# A minibinder for a Weissella HIT family protein

The target is a HIT family protein from Weissella.

Target sequence: MTEMPMRVGCFYCEHNAEQDSKMTAITSLSVSTVYLNHDQTYAGRVIVALNWHVDEMFELTDGQRNAFFKDVSIVAQVLMDVFWADKINYGIYGDLVSHLHVHMVPKKKSEAGFGEAFTNNPGSIKVISPAQEAARIEQLRKLLEEAADETF

Starting binder sequence: SDEFEITIAELLAMLYELEKKVKNEEDKEKVRELIKAVESGDDDSDEFMYKIRKAMRELGYANR

The predicted pose of the binder on its target:
């Protein structure tokens, strides 16, 4: 077995209170964990974070990189179907948090801002109620686990 | 959840477009079953709507 690198001070690695202030775990996939972002300015925004620390995707083997983006693909399909999205937007923004993670935003043509990149740190923050968050997490957990279990 | 109110007419139009695009009769029949389920009006839950959208995607429904 290969040891999985961890970085002291990385909230993805430590699963600490800083992480808990920003996101809530939905479920784990083959090499990643999916989180619901607390800020729902972009409704349905999730984060797919690799389960060990790399700073850049080129540090992954071909097999690891394929497995990570297979996880991303599963999440994208579920988001598209849950939100009836026209597109999924993907953002990998490592400047402030280096641990490889992908922000994912379902978008519809009818919404303002379609055709523009989503903002990583939007100026206004929209927080859904704890009950709405719990319901969304349970919905997405069930569907992600079902999608991951399906064999083609 | 269904955050957008897709009208029944809009959804049926999407499904009729999909029926024309699918090549084989087996897939056309699957689309017709989706049309019947939507037309019945028996189910409009988030779970039902997810299943419809998923089936459309698997049958090749593509964004414009």
């Amino acid at each position: 077995m290969t040891e999985m690198p961890m970085r002291v001070g990385c909230f993805y690695c430590e699963h600490n209170a800083e992480q808990d202030s920003k996101m809530t775990a939905i479920t784990s996939l083959s090499v990643s964990t999916v989180y619901l972002n607390h800020d729902q300015t972009y409704a349905g925004r999730v984060i797919v974070a690799l389960n060990w620390h790399v700073d850049e995707m080129f540090e992954l083997t071909d097999g690891q990189r394929n497995a990570f983006f297979k996880d991303v693909s599963i999440v994208a399909q579920v988001l598209m179907d849950v939100f009836w999205a026209d597109k999924i937007n993907y953002g990998i923004y490592g400047d402030l948090v280096s641990h490889l993670h992908v922000h994912m935003v379902p978008k519809k043509k009818s919404e303002a801002g379609f055709g523009e990149a989503f903002t990583n740190n939007p100026g206004s923050i929209k927080v859904i109620s704890p009950a709405q968050e719990a319901a969304r997490i349970e919905q997405l957990r069930k569907l992600l686990e079902e999608a991951a279990d399906e064999t083609f | 959840s269904d955050e957008f109110e897709i009208t029944i007419a809009e959804l049926l139009a999407m499904l009729y477009e999909l029926e024309k695009k699918v090549k084989n009769e087996e897939d056309k029949e699957k689309v017709r079953e989706l049309i019947k389920a939507v037309e019945s009006g028996d189910d409009d839950s988030d779970e039902f709507m997810y299943k419809i959208r998923k089936a459309m995607r698997e049958l090749g429904y593509a964004n414009r």

All structures and binding effects here are predictions from modelled interfaces, not measurements.

## Helix 3 and the N-terminal loop

The first candidate carries two substitutions in the binder's helix 3, R53H and N63H. R53 lies against target M80, D81 and W84 and hydrogen-bonds to the backbone of A85, while N63 touches target D86 and bonds to its backbone. Compared with the parent sequence, here the starting design, this binder shows a predicted loss of affinity. It has no reliable placement on the target. Histidine may not reproduce the original hydrogen bonds, but neither substitution can be singled out.

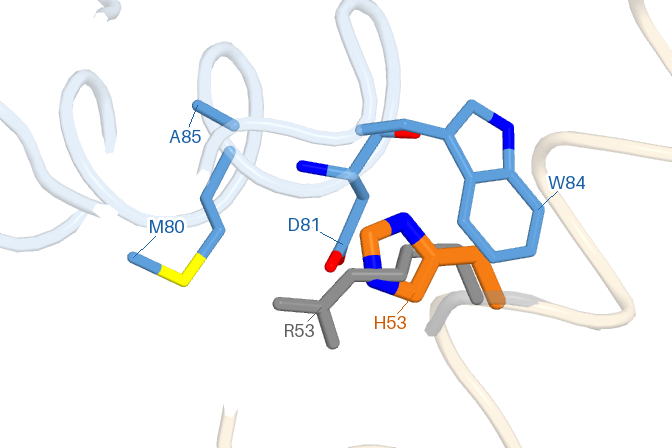
R53H beside target M80, D81, W84 and A85, with the old side chain in gray, the new one in orange and target residues in blue. Only one of the repeated predictions is pictured each time, with dashes for its possible hydrogen bonds; the description keeps to bonds found in a majority of the models.

Next come I6H, in the N-terminal loop, and M14I, in helix 1. I6 rests on target W84, which M14 only grazes. The predicted effect on binding is negative. H6 makes no lasting contact, I14 stays marginal, and binder L11 loses W84. Binder N63 and R64 also give up contacts. A more polar residue at position 6 may cover the tryptophan ring poorly.

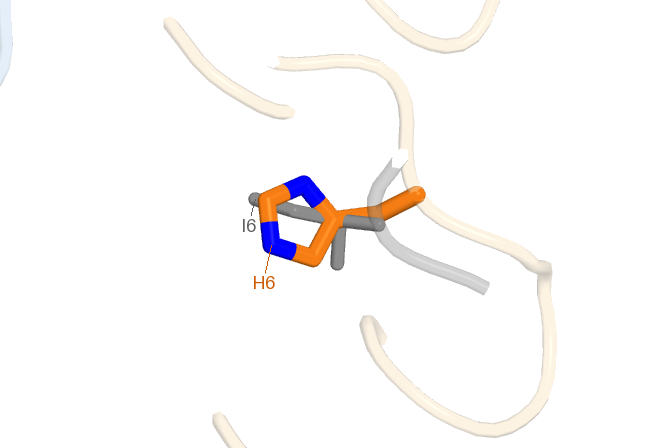
I6H, with the old binder superimposed on the new pose and no target residue close enough to draw.

F4E and R53I replace the loop phenylalanine, which leans on target K108 and E111, and the arginine beside target W84. The predicted verdict is a large regression from the parent sequence. No dependable pose emerges. Glutamate could repel target E111, and isoleucine lacks arginine's reach and hydrogen bonding, so either might contribute.

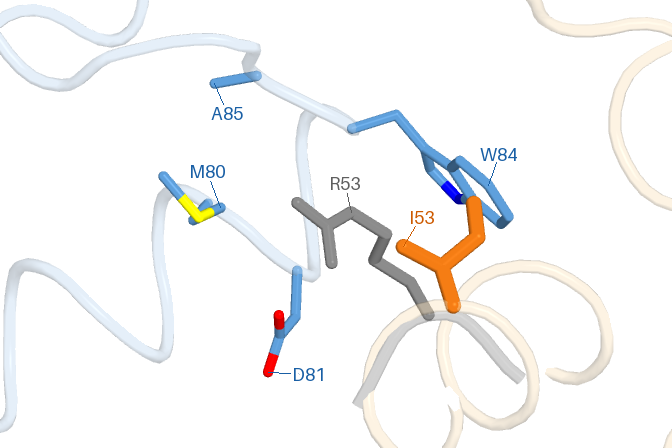
R53I, overlaid on the earlier design's pose, with target M80, D81, W84 and A85.

I6P changes only the loop isoleucine that rests on target W84. For this variant, the predicted strength of binding grows. P6 keeps the contact and binder E5 joins it, although binder K54 leaves target D81. Proline probably offers a nonpolar surface to the indole ring while stiffening the loop. I6P enters the parent sequence.

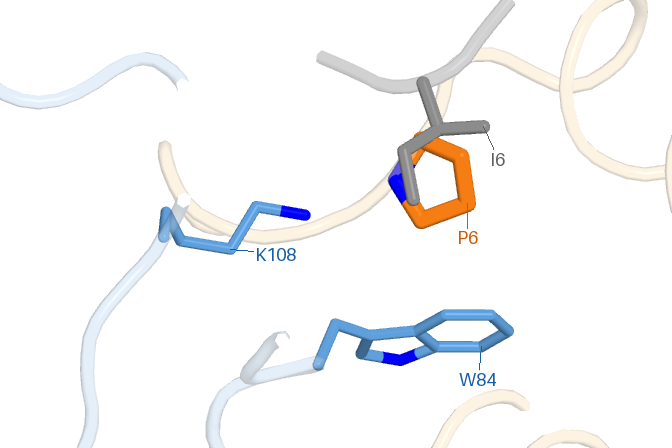
I6P with target W84 and K108.

## Helix 3 and the target's acidic residues

K54E reverses the charge of a helix 3 lysine that forms a salt bridge with target E150. Relative to the parent sequence, the binder shows a large predicted loss of affinity. Its position on the target becomes uncertain. The likely cause is electrostatic, since a carboxylate now sits near acidic target residues D81 and E150.

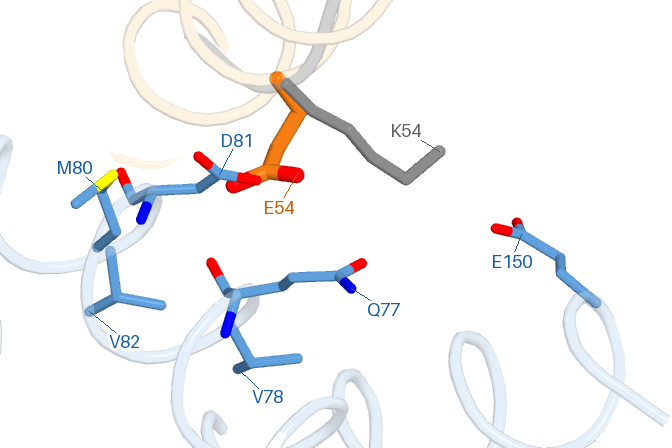
K54E, overlaid on the earlier design's pose, with target Q77, V78, M80, D81, V82 and E150.

The next candidate pairs F4K with Y50W. In the current parent sequence F4 touches target A43 and F83, and Y50, in helix 3, spans target D81, V82 and L143. The computed effect on binding is negative. K4 contacts target K108 and forms a salt bridge with E111, but W50 retains only L143. The larger ring may fit this site less well, and the new salt bridge does not ensure a net gain.

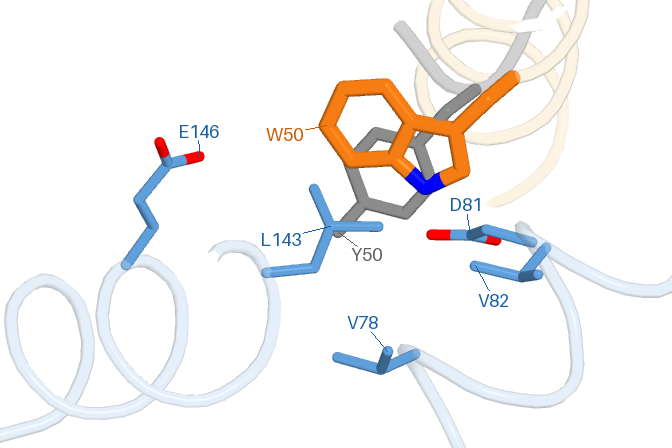
Y50W with target V78, D81, V82, L143 and E146.

P6M and K54Y replace the proline on target W84 and the lysine paired with target E150. The prediction is a steep regression from the parent sequence. The complex has no trustworthy arrangement. Methionine could loosen the loop, and tyrosine removes a positive charge from an acidic neighbourhood, but their effects cannot be separated.

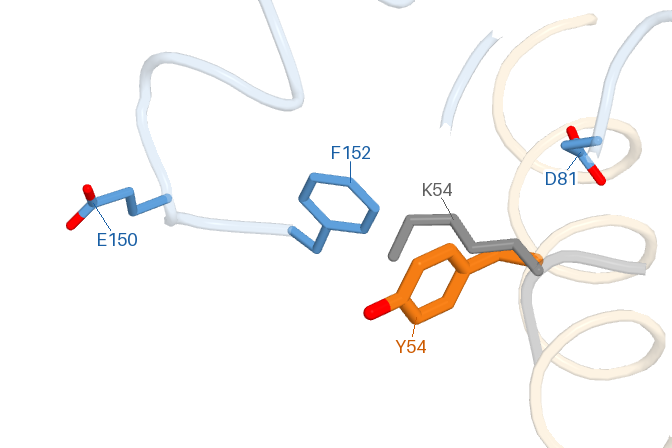
K54Y with target D81, E150 and F152.

E5L alters a loop residue touching target W84. It comes with R57Y, at a helix 3 arginine that hydrogen-bonds to target Q77 and forms a salt bridge with D81. For this variant, modelled binding strength shrinks sharply. Again no pose is well defined. Losing the charge pair with D81 is a plausible reason, though E5L may share responsibility.

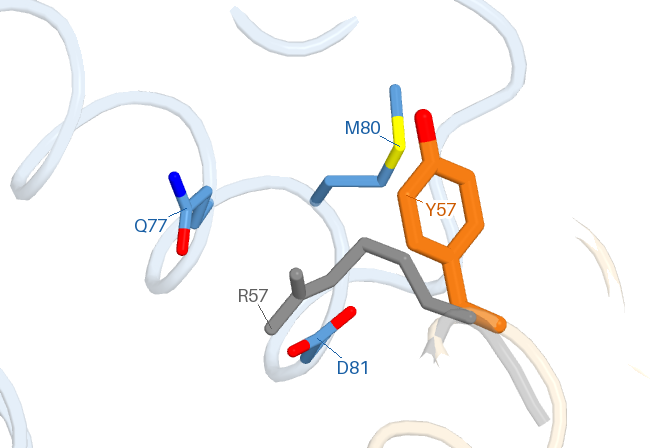
R57Y, overlaid on the earlier design's pose, with target Q77, M80 and D81.

## Around target W84 and K108

R53H now appears alone, replacing an arginine that lies along target M80, D81 and W84. Against the parent sequence, the binder shows a predicted loss of affinity. H53 keeps those neighbours and hydrogen-bonds to the backbones of M80 and D81, while binder R57 loses its bond to target Q77. The contacts alone do not explain the decline, but histidine is shorter and usually neutral, which may matter beside D81.

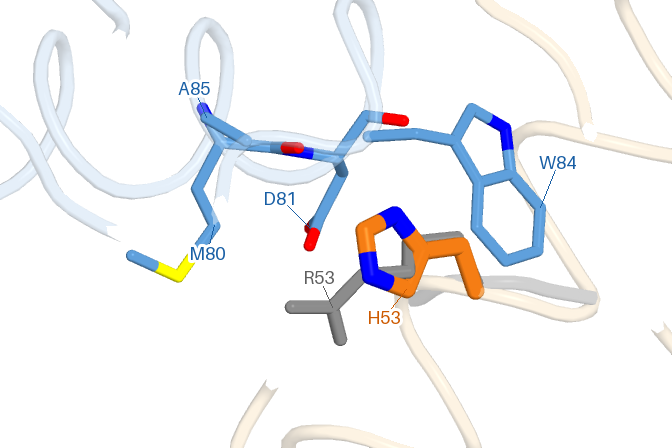
R53H with target M80, D81, W84 and A85.

F4R and L11S replace the phenylalanine against target A43 and F83 and a helix 1 leucine against target W84. Their predicted effect on binding is negative. R4 touches target F83 and K108 and pairs with E111, but S11 holds no consistent contact, and binder E5 also leaves W84. A polar serine may be a poor partner for the ring, although F4R could contribute too.

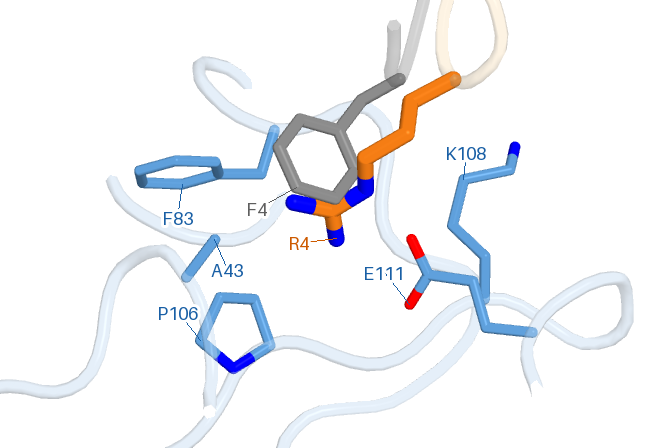
F4R with target A43, F83, P106, K108 and E111.

R53M exchanges the arginine along target M80, D81 and W84 for another long, flexible residue. The computed result is a major regression from the parent sequence. The binder cannot be placed with confidence. Methionine mimics arginine's nonpolar stem but lacks its charged tip, suggesting that length alone is insufficient.

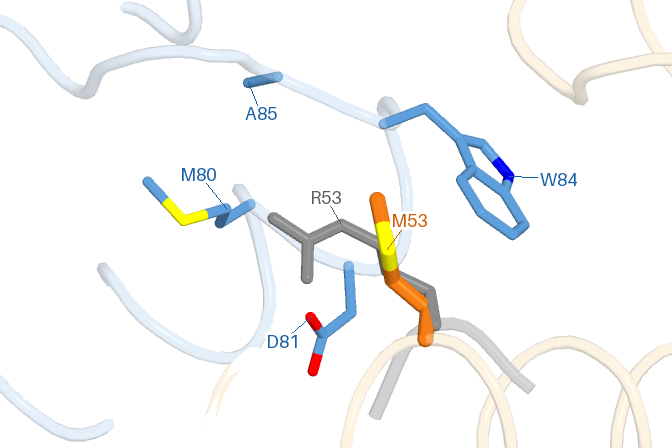
R53M with target M80, D81, W84 and A85.

F4G removes the ring that touches target A43 and F83, and K54V removes the lysine paired with target E150. For this variant, predicted binding strength falls steeply. G4 makes a backbone hydrogen bond to target K108, and V54 touches D81 without any salt bridge. Binder R53 loses target M80, and binder R57 no longer lies against D81. Helix 3 seems less well seated, though the pair does not reveal which substitution is responsible.

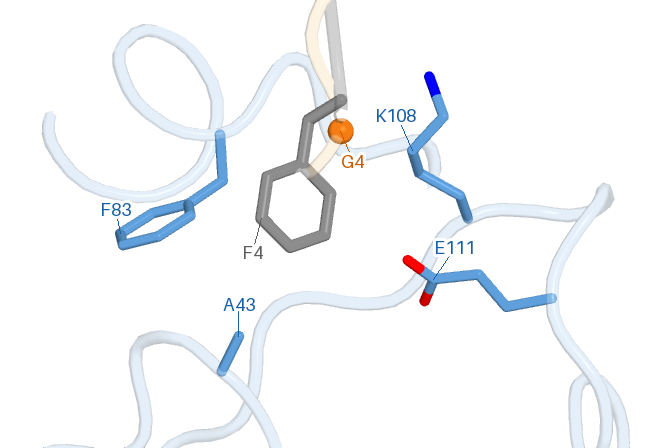
F4G with target A43, F83, K108 and E111.

L11A and I52V shorten two nonpolar residues: L11 rests on target W84, while I52, in helix 3, only brushes it. Compared with the parent sequence, this binder shows a predicted gain in affinity. Both A11 and V52 contact W84. Binder M49 gains a backbone hydrogen bond to W84, and R53 regains its bond to target A85. Binder E5 leaves W84, and E58 is no longer close to the like charge of target E150. Smaller side chains may let the tryptophan settle deeper between the helices. Both substitutions are carried forward and share the credit.

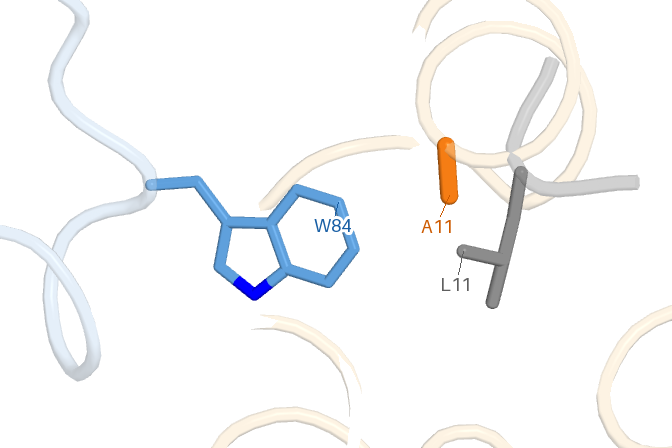
L11A with target W84.

## Helix 3 and its neighbours, from target D81 to L143

R53S truncates the arginine that contacts target M80, D81 and W84 and bonds to the A85 backbone. The modelled effect on binding is negative. S53 still touches D81 and W84 and bonds to the D81 backbone, but loses M80 and A85. Binder M49 and R57 lose hydrogen bonds, and K54 loses its salt bridge. Serine appears able to make a local bond without supplying arginine's reach or charge.

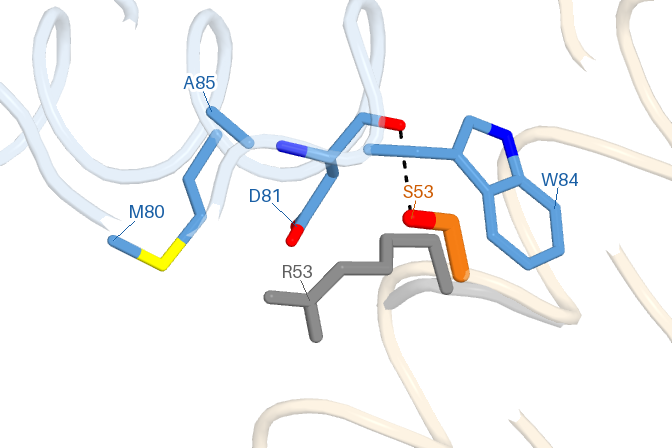
R53S with target M80, D81, W84 and A85.

The following candidate combines R53S, at that same arginine, with D46W. D46 sits early in helix 3 and makes only glancing contact with target Q139. The predicted outcome is a regression from the parent sequence. W46 lies against target Q139 and L143, while S53 again misses M80 and A85. Because R53S is unfavorable alone, it is the likelier cause, and the added tryptophan surface does not make up for it.

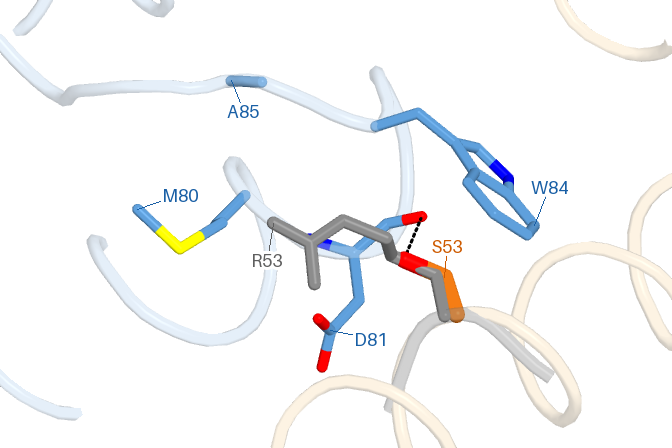
R53S, in the candidate that also carries D46W, with target M80, D81, W84 and A85.

R53I is next tested alone, replacing the arginine that reaches across target M80, D81 and W84 to A85. For this variant, computed binding strength shrinks greatly. No credible pose is found. As with methionine, a purely nonpolar side chain seems unsuited to a site that includes an aspartate and backbone carbonyls.

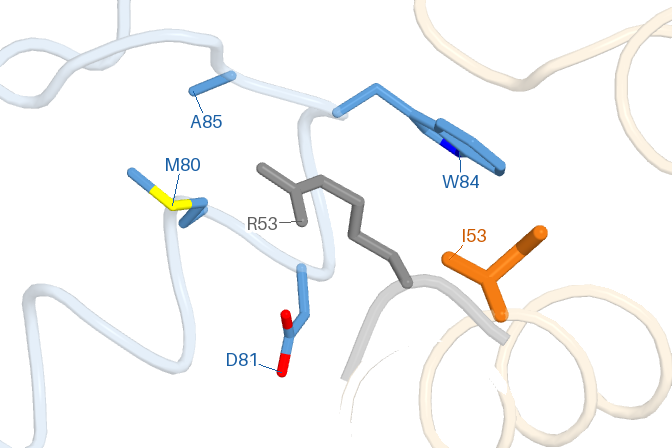
R53I with target M80, D81, W84 and A85.

F4G and D46W now come together. F4 touches target A43 and F83 and makes a backbone bond to K108, while D46 skims target Q139. Relative to the parent sequence, the binder shows a predicted gain in affinity. G4 keeps the K108 bond, and W46 covers Q139 and L143. Binder D2 gains a backbone bond to target K126 and E3 bonds to target Q132, although binder R57 loses its bond to Q77.

Glycine may free the loop to reach these partners, while tryptophan adds nonpolar contact. Neither is tested alone, and both join the parent sequence. Their success here suggests that K54V drove the earlier decline with F4G, although the background differs.

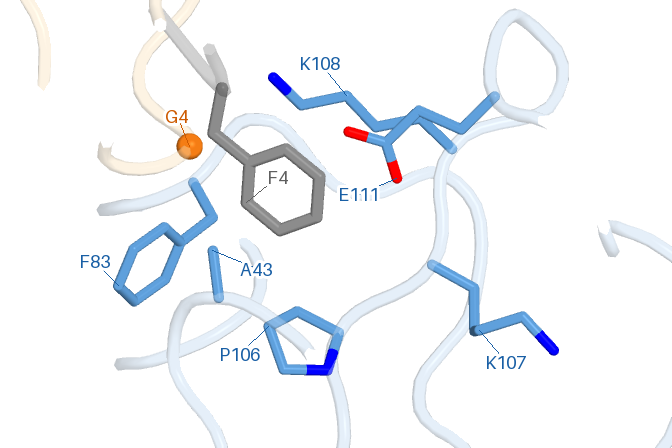
F4G with target A43, F83, P106, K107, K108 and E111.

D2E lengthens the loop residue with a backbone bond to target K126, and R53Q replaces the arginine contacting target M80, D81, W84 and A85. The predicted effect on binding is strongly negative. E2 preserves the K126 bond. Q53 bonds to D81 and touches W84 but loses M80 and A85. This points toward R53Q without isolating it, as glutamine is polar but shorter than arginine and uncharged.

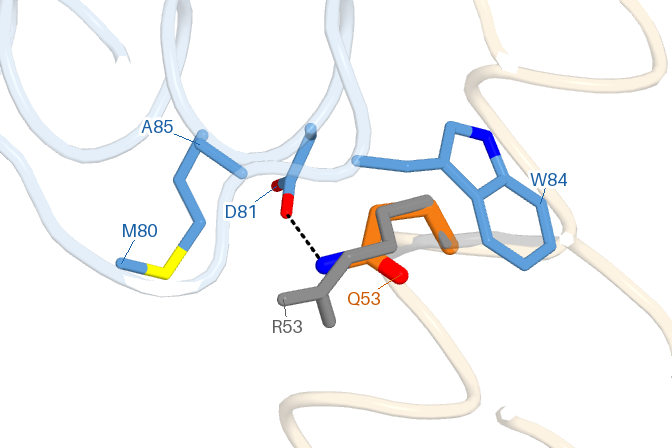
R53Q with target M80, D81, W84 and A85.

W46Q replaces the tryptophan on target Q139 and L143, and K54I replaces the lysine that now touches only target D81. The model's verdict is a large regression from the parent sequence. Q46 scarcely reaches Q139, while I54 stays on D81. Binder R53 loses target M80 and A85, and R57 loses M80, although binder E10 gains bonds to target K108 and S110. Losing both aromatic surface and positive charge probably outweighs those additions.

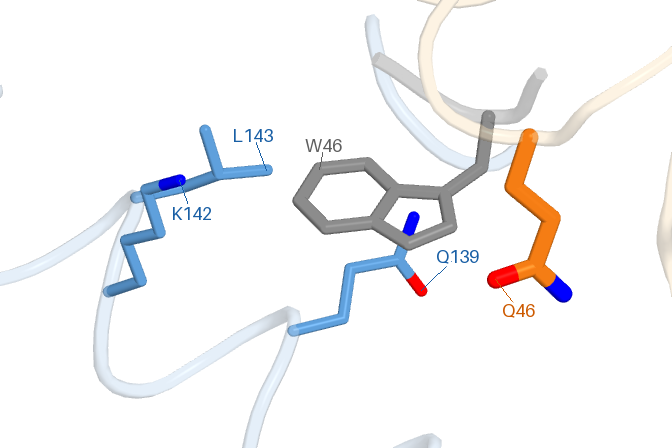
W46Q with target Q139, K142 and L143.

## The whole interface

The best design carries F4G, I6P, L11A, D46W and I52V. It is predicted to bind far better than the start, with a confidently modelled interface.

Final binder sequence: SDEGEPTIAEALAMLYELEKKVKNEEDKEKVRELIKAVESGDDDSWEFMYKVRKAMRELGYANR

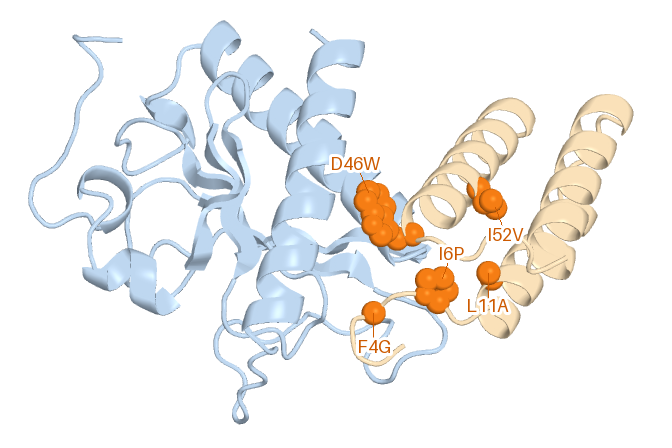
The final complex, with the target in pale blue, the binder in pale orange and side chains that differ from the start as orange spheres.

The predictions favor a nonpolar pocket around target W84, formed by binder P6, A11, M14, M49, V52 and M56. Proline suits position 6, and the smaller A11 and V52 work as a pair. Candidates with histidine at 6 or serine at 11 fare worse, though each carries another substitution.

Along the target helix bearing D81, they favor long, positive side chains at binder positions 53, 54 and 57. The evidence is firmest for R53, which combines contact with W84 and a hydrogen bond to A85, and which no tested replacement matches. Every candidate lacking K54 is predicted to bind far worse, and glutamate there is enough on its own. R57 forms a salt bridge with D81, though its replacement is tested only in a pair.

Toward target L143, the predictions favor tyrosine at binder position 50 and tryptophan at 46, the latter together with glycine at 4. The loop then reaches target K108, K126, Q132 and R136 through polar contacts. They argue against adding polar residues to the W84 pocket, removing positive charge near D81, or accepting a new peripheral salt bridge at the expense of these central contacts.